Researcher: The target is a DUF3806 domain-containing protein from Pseudoduganella: MPDFRELPADLVQDVAEYSRLGADFLQLDLDERPKAIIEAITAFIRKLKEEGGTLEEEQIIGIGALIGQQYVRRFGWHWAMVNFDEDGDDDNYFACVLPADNSLSNNPIHWVRETLKNPHSTNILLNFNMVESGVRPTVPNQAMGFY

The starting nanobody, numbered sequentially rather than by an antibody scheme, is: QVQLQESGGGLVQAGGSLRLSCAASGSTVSPLLVGWYRQAPGKEREFVAGIRFSGSTNYADSVKGRFTISRDNAKNTVYLQMNSLKPEDTAVYYCAVADDPFYRGVLYNADAFGYWGQGTQVTVSS

Predicted starting complex, target first:
Amino acid sequence: MPDFRELPADLVQDVAEYSRLGADFLQLDLDERPKAIIEAITAFIRKLKEEGGTLEEEQIIGIGALIGQQYVRRFGWHWAMVNFDEDGDDDNYFACVLPADNSLSNNPIHWVRETLKNPHSTNILLNFNMVESGVRPTVPNQAMGFY
Amino acid sequence: QVQLQESGGGLVQAGGSLRLSCAASGSTVSPLLVGWYRQAPGKEREFVAGIRFSGSTNYADSVKGRFTISRDNAKNTVYLQMNSLKPEDTAVYYCAVADDPFYRGVLYNADAFGYWGQGTQVTVSS
């Protein structure tokens, strides 16, 4: 069973600043509709991959935080520190976005990295639409990876 | 994408001080989780100090009160000020950047860090 803790105050601040960096990089207004921001990110990543481009670490971090914030804004998801309690592992925690029942988890920085590796898949908008339509697992406190 | 170069190591007498530098290139350093690690001969690599985007810092118990991590964003550089050095501080010191800047671990496992410098030797004579 995963363990959940509140996001520490310094990481709450970091999420906000990272989101600003991501929006600034993509020349987006943070007040845009969440879906419009997700659409812009999806289109940007698709074009980047078509052109064989790469991102700096700062850009990956910013885009990831920006994605996560749109799930907070649109669906009422929340950030939490999650320890997935894998066999024999120490107390390692990562910030993820999760629905209120913690049934799912998404580490959006990890998600951006994995999306960039996959030449044939840019699933960000599709995932957003699935949550919006209600098509998702609902078993509480499993923190099931949802990408 | 990020490259790290340590400098400032050397030989120092017990009770002395050194300042290590970690110059970053290929990325801005300020939004990264940057850590210092050290490895003595025959020992596992261990966490020394870390600094986050917010400026929050963490230290290993063995160095707390003696070492200070800091960041100069204008120079894209992270520092480790090491005071009151002891022979047991003798090691190769490495600068590293975490794959995930939100990472937190009780042990600050080195496996969470994907970018490493080549290291700089610190030798503290008794």

Modeller: The structures are predictions, and every binding outcome is computed from them rather than measured.

Researcher: Would a candidate with P31K, D99T, F102L and Y103R outcompete the starting nanobody?

Modeller: The prediction says it would, so it becomes the working design. In CDR1, Lys31 keeps the backbone hydrogen bond to target Tyr18 and reaches Leu21. In CDR3, Thr99 adds packing against target Arg113, Leu102 occupies the hydrophobic patch of Val15, Tyr18, Ala95 and Ile109 while giving up Trp79, and Arg103 preserves contact with Asn92 and Phe94. Added positive charge may suit this acidic target, but no substitution can be credited alone.

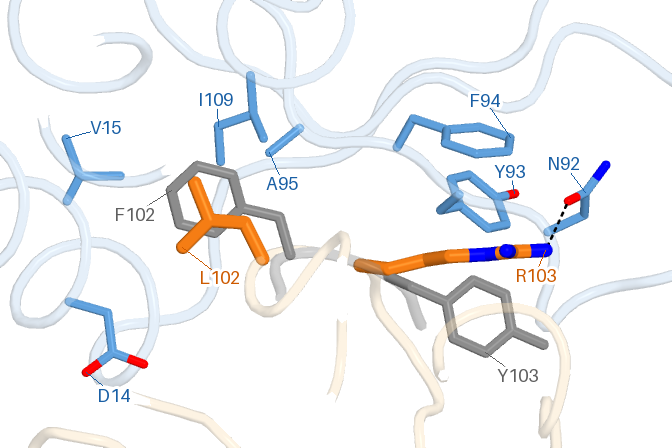
F102L and Y103R near target Val15, Asn92, Phe94, Ala95 and Ile109, with old side chains gray, new ones orange and target residues blue. In every panel, a dashed line is a polar contact in that particular model; the text follows the consensus of the predictions, so the two can differ.

Researcher: Does N109R reduce binding?

Modeller: No, predicted binding increases, and this is the new working design. The binder's Asn109, in CDR3, only grazes target Asn92. Arginine lies against that residue and forms a salt bridge with Asp89 in the same loop. Its length and positive charge probably explain the gain.

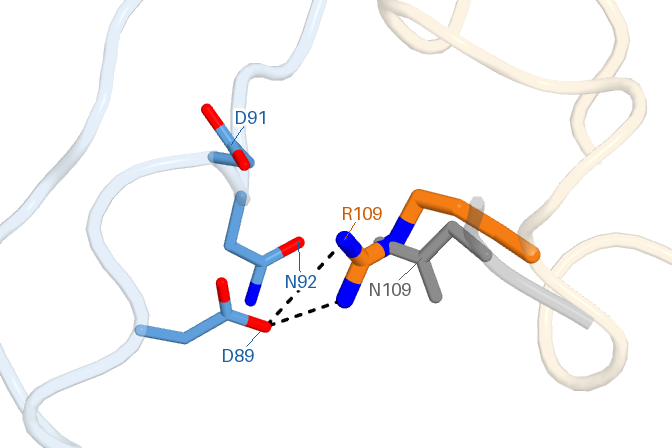
N109R beside target Asp89, Asp91 and Asn92.

Researcher: Would G26T, S54G, L102I and R109E together count as affinity maturation?

Modeller: No, predicted affinity erodes sharply, and no reliable pose emerges. Binder Gly26 and Ser54 make little contact to begin with. However, glutamate at 109 would face target Asp89 with a like charge, and isoleucine changes the shape presented to the hydrophobic patch. Either could contribute.

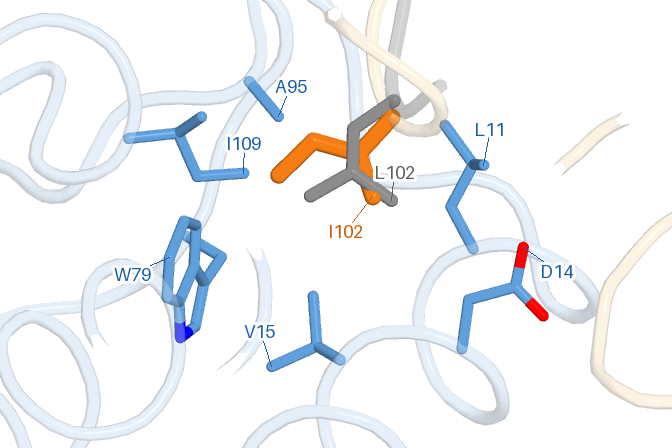
L102I among target Leu11, Val15, Trp79, Ala95 and Ile109.

Researcher: Quick check on S27Y, L32G, P101V and R103S: gain, loss or wash?

Modeller: A large predicted loss. In CDR1, Tyr27 forfeits serine's hydrogen bonds to target Glu57 and Glu58, and Gly32 has no side chain to rest on them. In CDR3, Val101 still meets target Tyr18 and Ile61, while Ser103 trades the hydrogen bond to Asn92 for one to Ala95's backbone. The loosened CDR1 is a plausible cause, though not an isolated one.

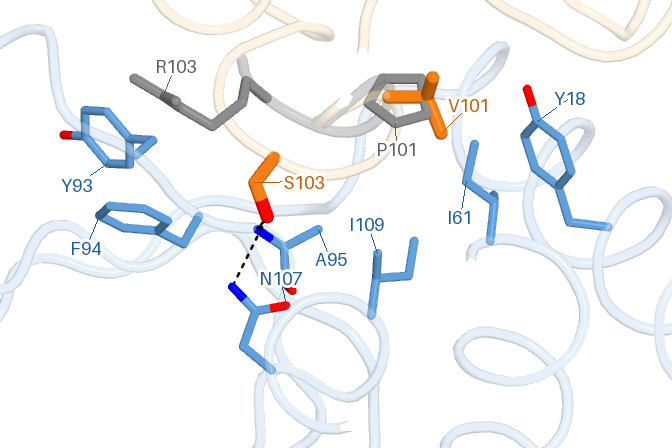
R103S and P101V near target Tyr18, Ile61, Phe94 and Ala95.

Researcher: Is it true that L32N would leave binding unaffected?

Modeller: No, binding is expected to drop. The binder's Leu32 lies against target Glu57 and Glu58, whereas asparagine only brushes them, Tyr18 and Ile61. Glutamates have a nonpolar stretch behind their charged tips, which leucine probably covers better than a small amide can.

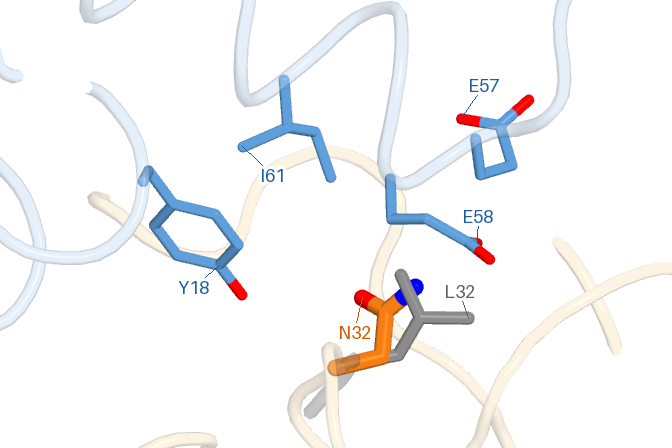
L32N near target Tyr18, Glu57, Glu58 and Ile61.

Researcher: Would the Y115T candidate outcompete the working design?

Modeller: Probably not; they look evenly matched in the model, so the working design stays. Tyr115, at the end of CDR3, rests on target Glu57, and threonine makes no lasting contact. That packing seems dispensable, or is offset by changes elsewhere, such as a hydrogen bond from binder Asp100 to target Asn107.

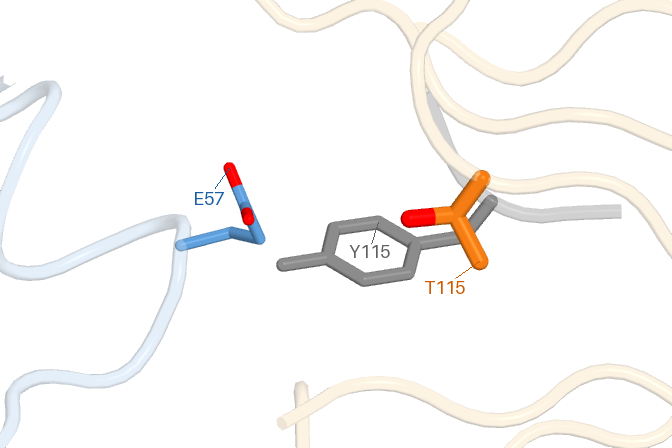
Y115T beside target Glu57.

Researcher: Does L102Y reduce binding?

Modeller: Yes, predicted binding falls steeply. Tyrosine keeps leucine's contacts with target Val15, Ala95 and Ile109 and adds Leu11 and Tyr18, but the binder's neighbouring Pro101 comes off Tyr18. Phenylalanine fitted here in the starting nanobody, so the trouble may be the hydroxyl, which adds length and polarity in a greasy site. Touching more residues need not mean fitting better.

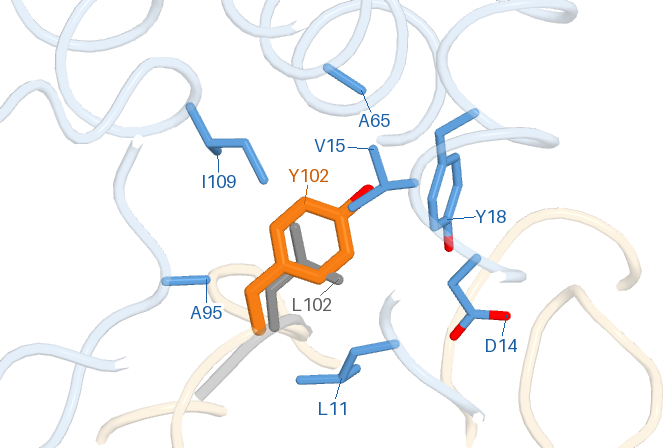
L102Y among target Leu11, Val15, Tyr18, Ala95 and Ile109.

Researcher: Would L33M with Y115W be an affinity-maturing change?

Modeller: No, it erodes computed affinity. Met33 in CDR1 remains at the fringe of target Tyr18, as leucine was, and just reaches Asp14. Trp115 keeps the packing on target Glu57 and adds a hydrogen bond to it. These contacts don't explain the decline.

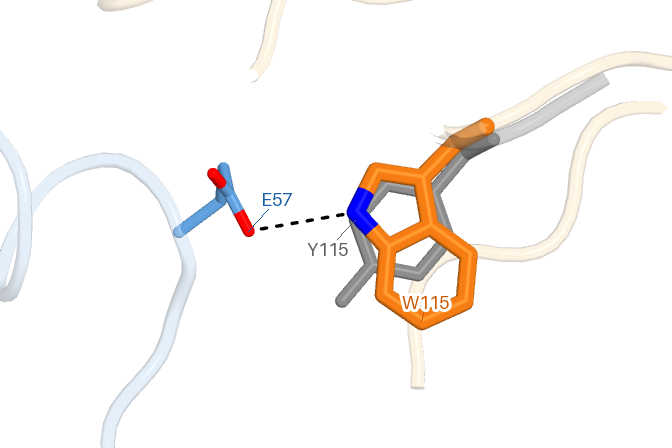
Y115W beside target Glu57.

Researcher: And S27H: gain, loss or wash?

Modeller: A loss, by prediction. Like serine, the binder's His27 hydrogen-bonds to target Glu58 and the backbone of Glu57. It also bonds to Glu56 and lies against Glu56 and Glu57. The extra contacts give no hint of a penalty, so perhaps the ring is harder to accommodate than a small hydroxyl.

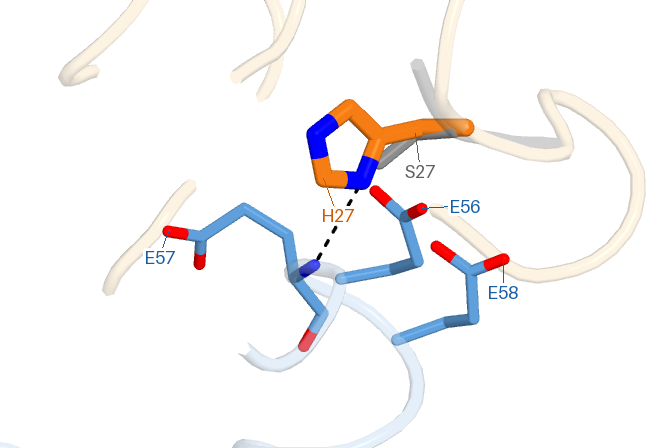
S27H beside target Glu56, Glu57 and Glu58.

Researcher: Is it true that F53N with P101R would leave binding unaffected?

Modeller: No, predicted binding collapses, leaving no trustworthy pose. Phe53 in CDR2 covers target Glu17, Tyr18 and Leu21 along a helix, and Pro101 nestles against Tyr18 and Ile61. Both nonpolar side chains turn polar, and arginine probably brings too much bulk and charge to proline's spot, though the two effects can't be separated.

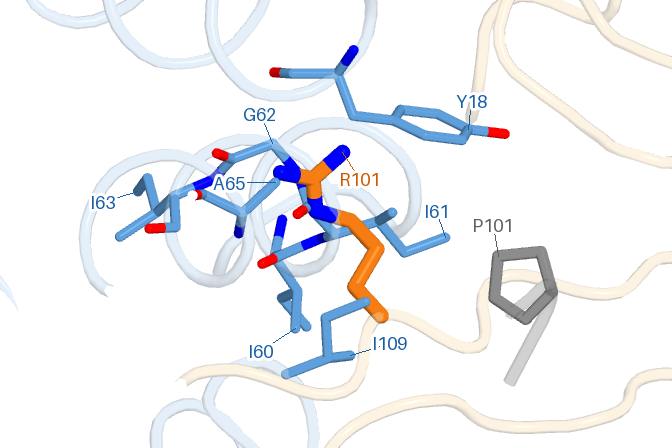
P101R, laid onto the earlier design's pose, near target Tyr18, Ile61 and Ile109.

Researcher: Would K31A, L32N, R103T and R104Q together outcompete the working design?

Modeller: No, that candidate is predicted to lose by a wide margin. Ala31 no longer reaches target Leu21, and Asn32 again loses leucine's packing. Thr103 lets go of target Asn92 and Phe94. Gln104 removes a positive charge near target Arg5 and touches Pro8 and Met81, but loses the backbone pairing with Tyr93. The salt bridge from binder Arg109 to target Asp89 also disappears, suggesting that CDR3's hold on this loop has weakened.

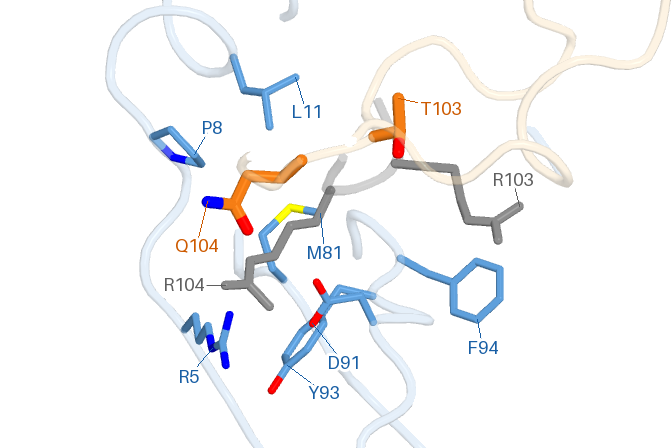
R104Q and R103T near target Arg5, Pro8, Met81, Tyr93 and Phe94.

Researcher: Do F53W and R103F reduce binding?

Modeller: Yes, heavily, according to the model. Trp53 covers the same target residues as phenylalanine: Glu17, Tyr18 and Leu21. Phe103 stays against target Phe94 and Asn92 but cannot hydrogen-bond through its side chain. Binder Arg52 also loses its salt bridge to target Asp14. The lost polar contacts may matter, but the blame can't be divided between the substitutions.

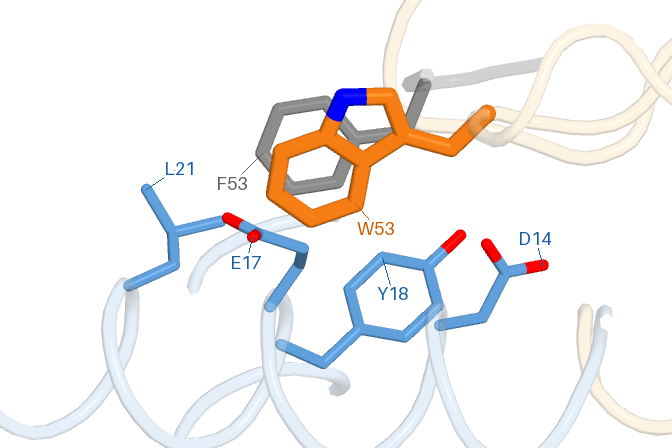
F53W against target Asp14, Glu17, Tyr18 and Leu21.

Researcher: Would G26D with S27H mature affinity?

Modeller: No, predicted affinity declines greatly. Asp26 puts a negative charge near target Glu56, which glycine only skimmed. His27 now scarcely meets target Glu58, and binder Thr28 loses its hydrogen bonds to that residue. S27H alone costs less, so the aspartate seems to add harm, perhaps by repelling CDR1 from the glutamates.

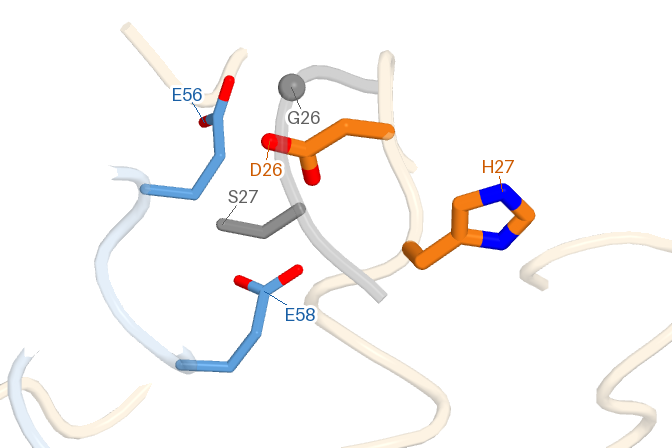
S27H and G26D near target Glu56 and Glu58, with the old binder laid onto the new pose.

Researcher: What about T28D with F53V: gain, loss or wash?

Modeller: A predicted gain, and it becomes the working design. Asp28 keeps the backbone hydrogen bond to target Glu58 but loses threonine's side-chain bond. Val53 stays on target Glu17 and Tyr18, exchanging Leu21 for Asp14. Binder Arg52, Ser54 and Leu102 gain packing on target Asp10, Gln13 and Tyr18, respectively. The smaller valine may let CDR2 settle closer, but neither substitution appears alone.

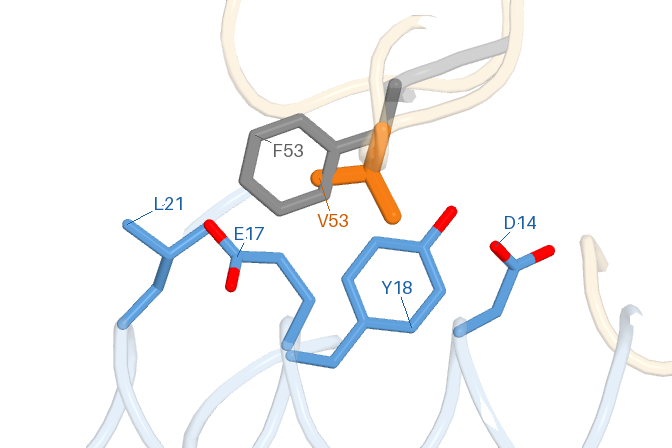
F53V against target Asp14, Glu17, Tyr18 and Leu21.

Researcher: Is it true that A98G, T99H, L102G and Y115D would leave binding unaffected?

Modeller: No, modelled binding drops drastically, with no dependable pose. Glycine at 102 removes the side chain that fills the target's hydrophobic patch, my main suspect. The rest could contribute: Gly98 makes CDR3 more flexible, His99 adds bulk beside target Glu57 and Arg113, and Asp115 would put an acid near Glu57.

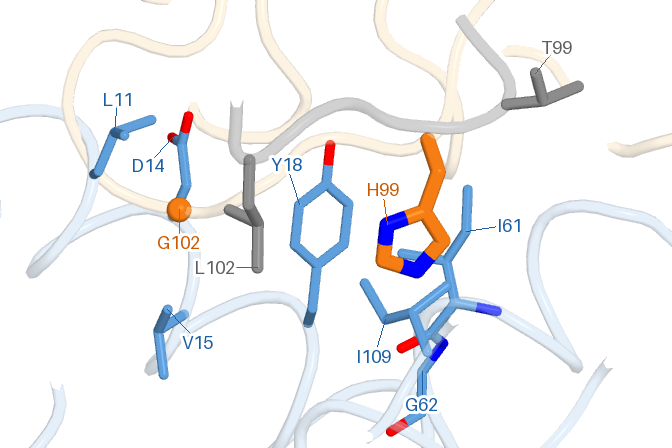
L102G and T99H, laid onto the earlier design's pose, near target Val15, Tyr18, Ile61 and Ile109.

Researcher: Would R52D with V53I outcompete the working design?

Modeller: No, it is expected to fall far behind, and the model cannot place it with confidence. Arg52 in CDR2 forms salt bridges with target Asp10 and Asp14, and aspartate would turn that attraction into repulsion. This seems a likelier cause than the modest enlargement of binder Val53.

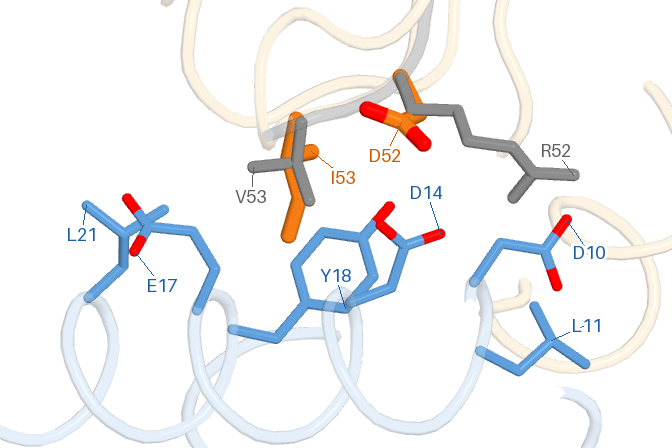
V53I and R52D, laid onto the earlier design's pose, near target Asp10, Asp14, Glu17 and Tyr18.

Researcher: Does G26N reduce binding?

Modeller: No, predicted binding holds, and the working design is unchanged. Asparagine, like glycine, only skims target Glu56. Binder Ser27 loses its hydrogen bond to target Glu58, while Arg109 gains one to Asn92. Tolerance of a neutral amide fits the idea that charge was the problem with Asp26.

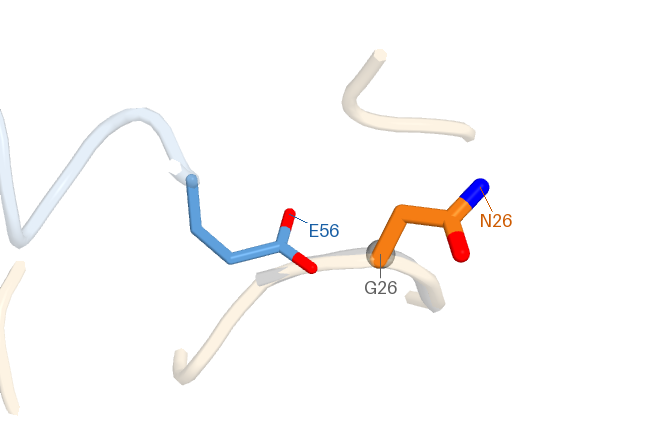
G26N beside target Glu56.

Researcher: Which design is best overall?

Modeller: The one carrying T28D, P31K, F53V, D99T, F102L, Y103R and N109R. It has a confidently modelled interface and is predicted to bind far better than the start: QVQLQESGGGLVQAGGSLRLSCAASGSDVSKLLVGWYRQAPGKEREFVAGIRVSGSTNYADSVKGRFTISRDNAKNTVYLQMNSLKPEDTAVYYCAVATDPLRRGVLYRADAFGYWGQGTQVTVSS

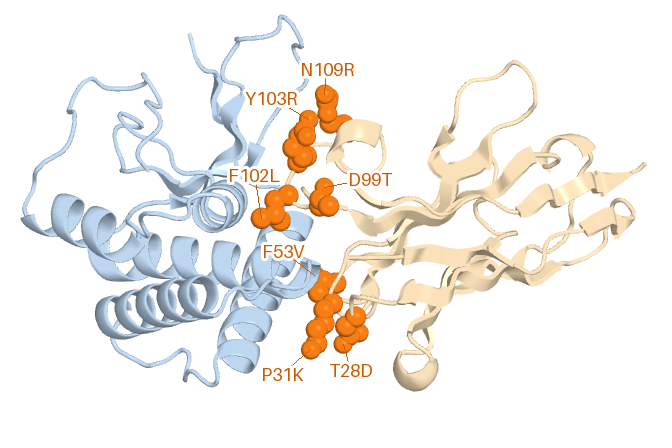
The final complex, with the target pale blue, the binder pale orange and side chains that differ from the start as orange spheres.

Researcher: What does this target want from a binder?

Modeller: The predictions favor a compact nonpolar centre, with binder Pro101 and Leu102 against target Val15, Tyr18, Ile61, Ala95 and Ile109. Around it, they favor arginines facing acidic patches: Arg52 at target Asp10 and Asp14, and Arg109 at Asp89. Binder Arg103 and the backbone of Arg104 hold the target's Asn92 to Phe94 stretch. Against target Glu57 and Glu58, CDR1 does best with a small hydrogen-bonding Ser27 and a nonpolar Leu32. Valine suffices at binder position 53, while positions 26 and 115 tolerate some change.

The predictions disfavor tyrosine at 102, histidine at 27 and asparagine at 32. Candidates that empty the nonpolar centre, put a charge in it, or place acids at 26, 52 or 109 also fare badly, although those carry several substitutions. Acids are not excluded everywhere, since Asp28 binds the target through its backbone in the best design. Shape and well-placed charge appear to count for more than extra contacts.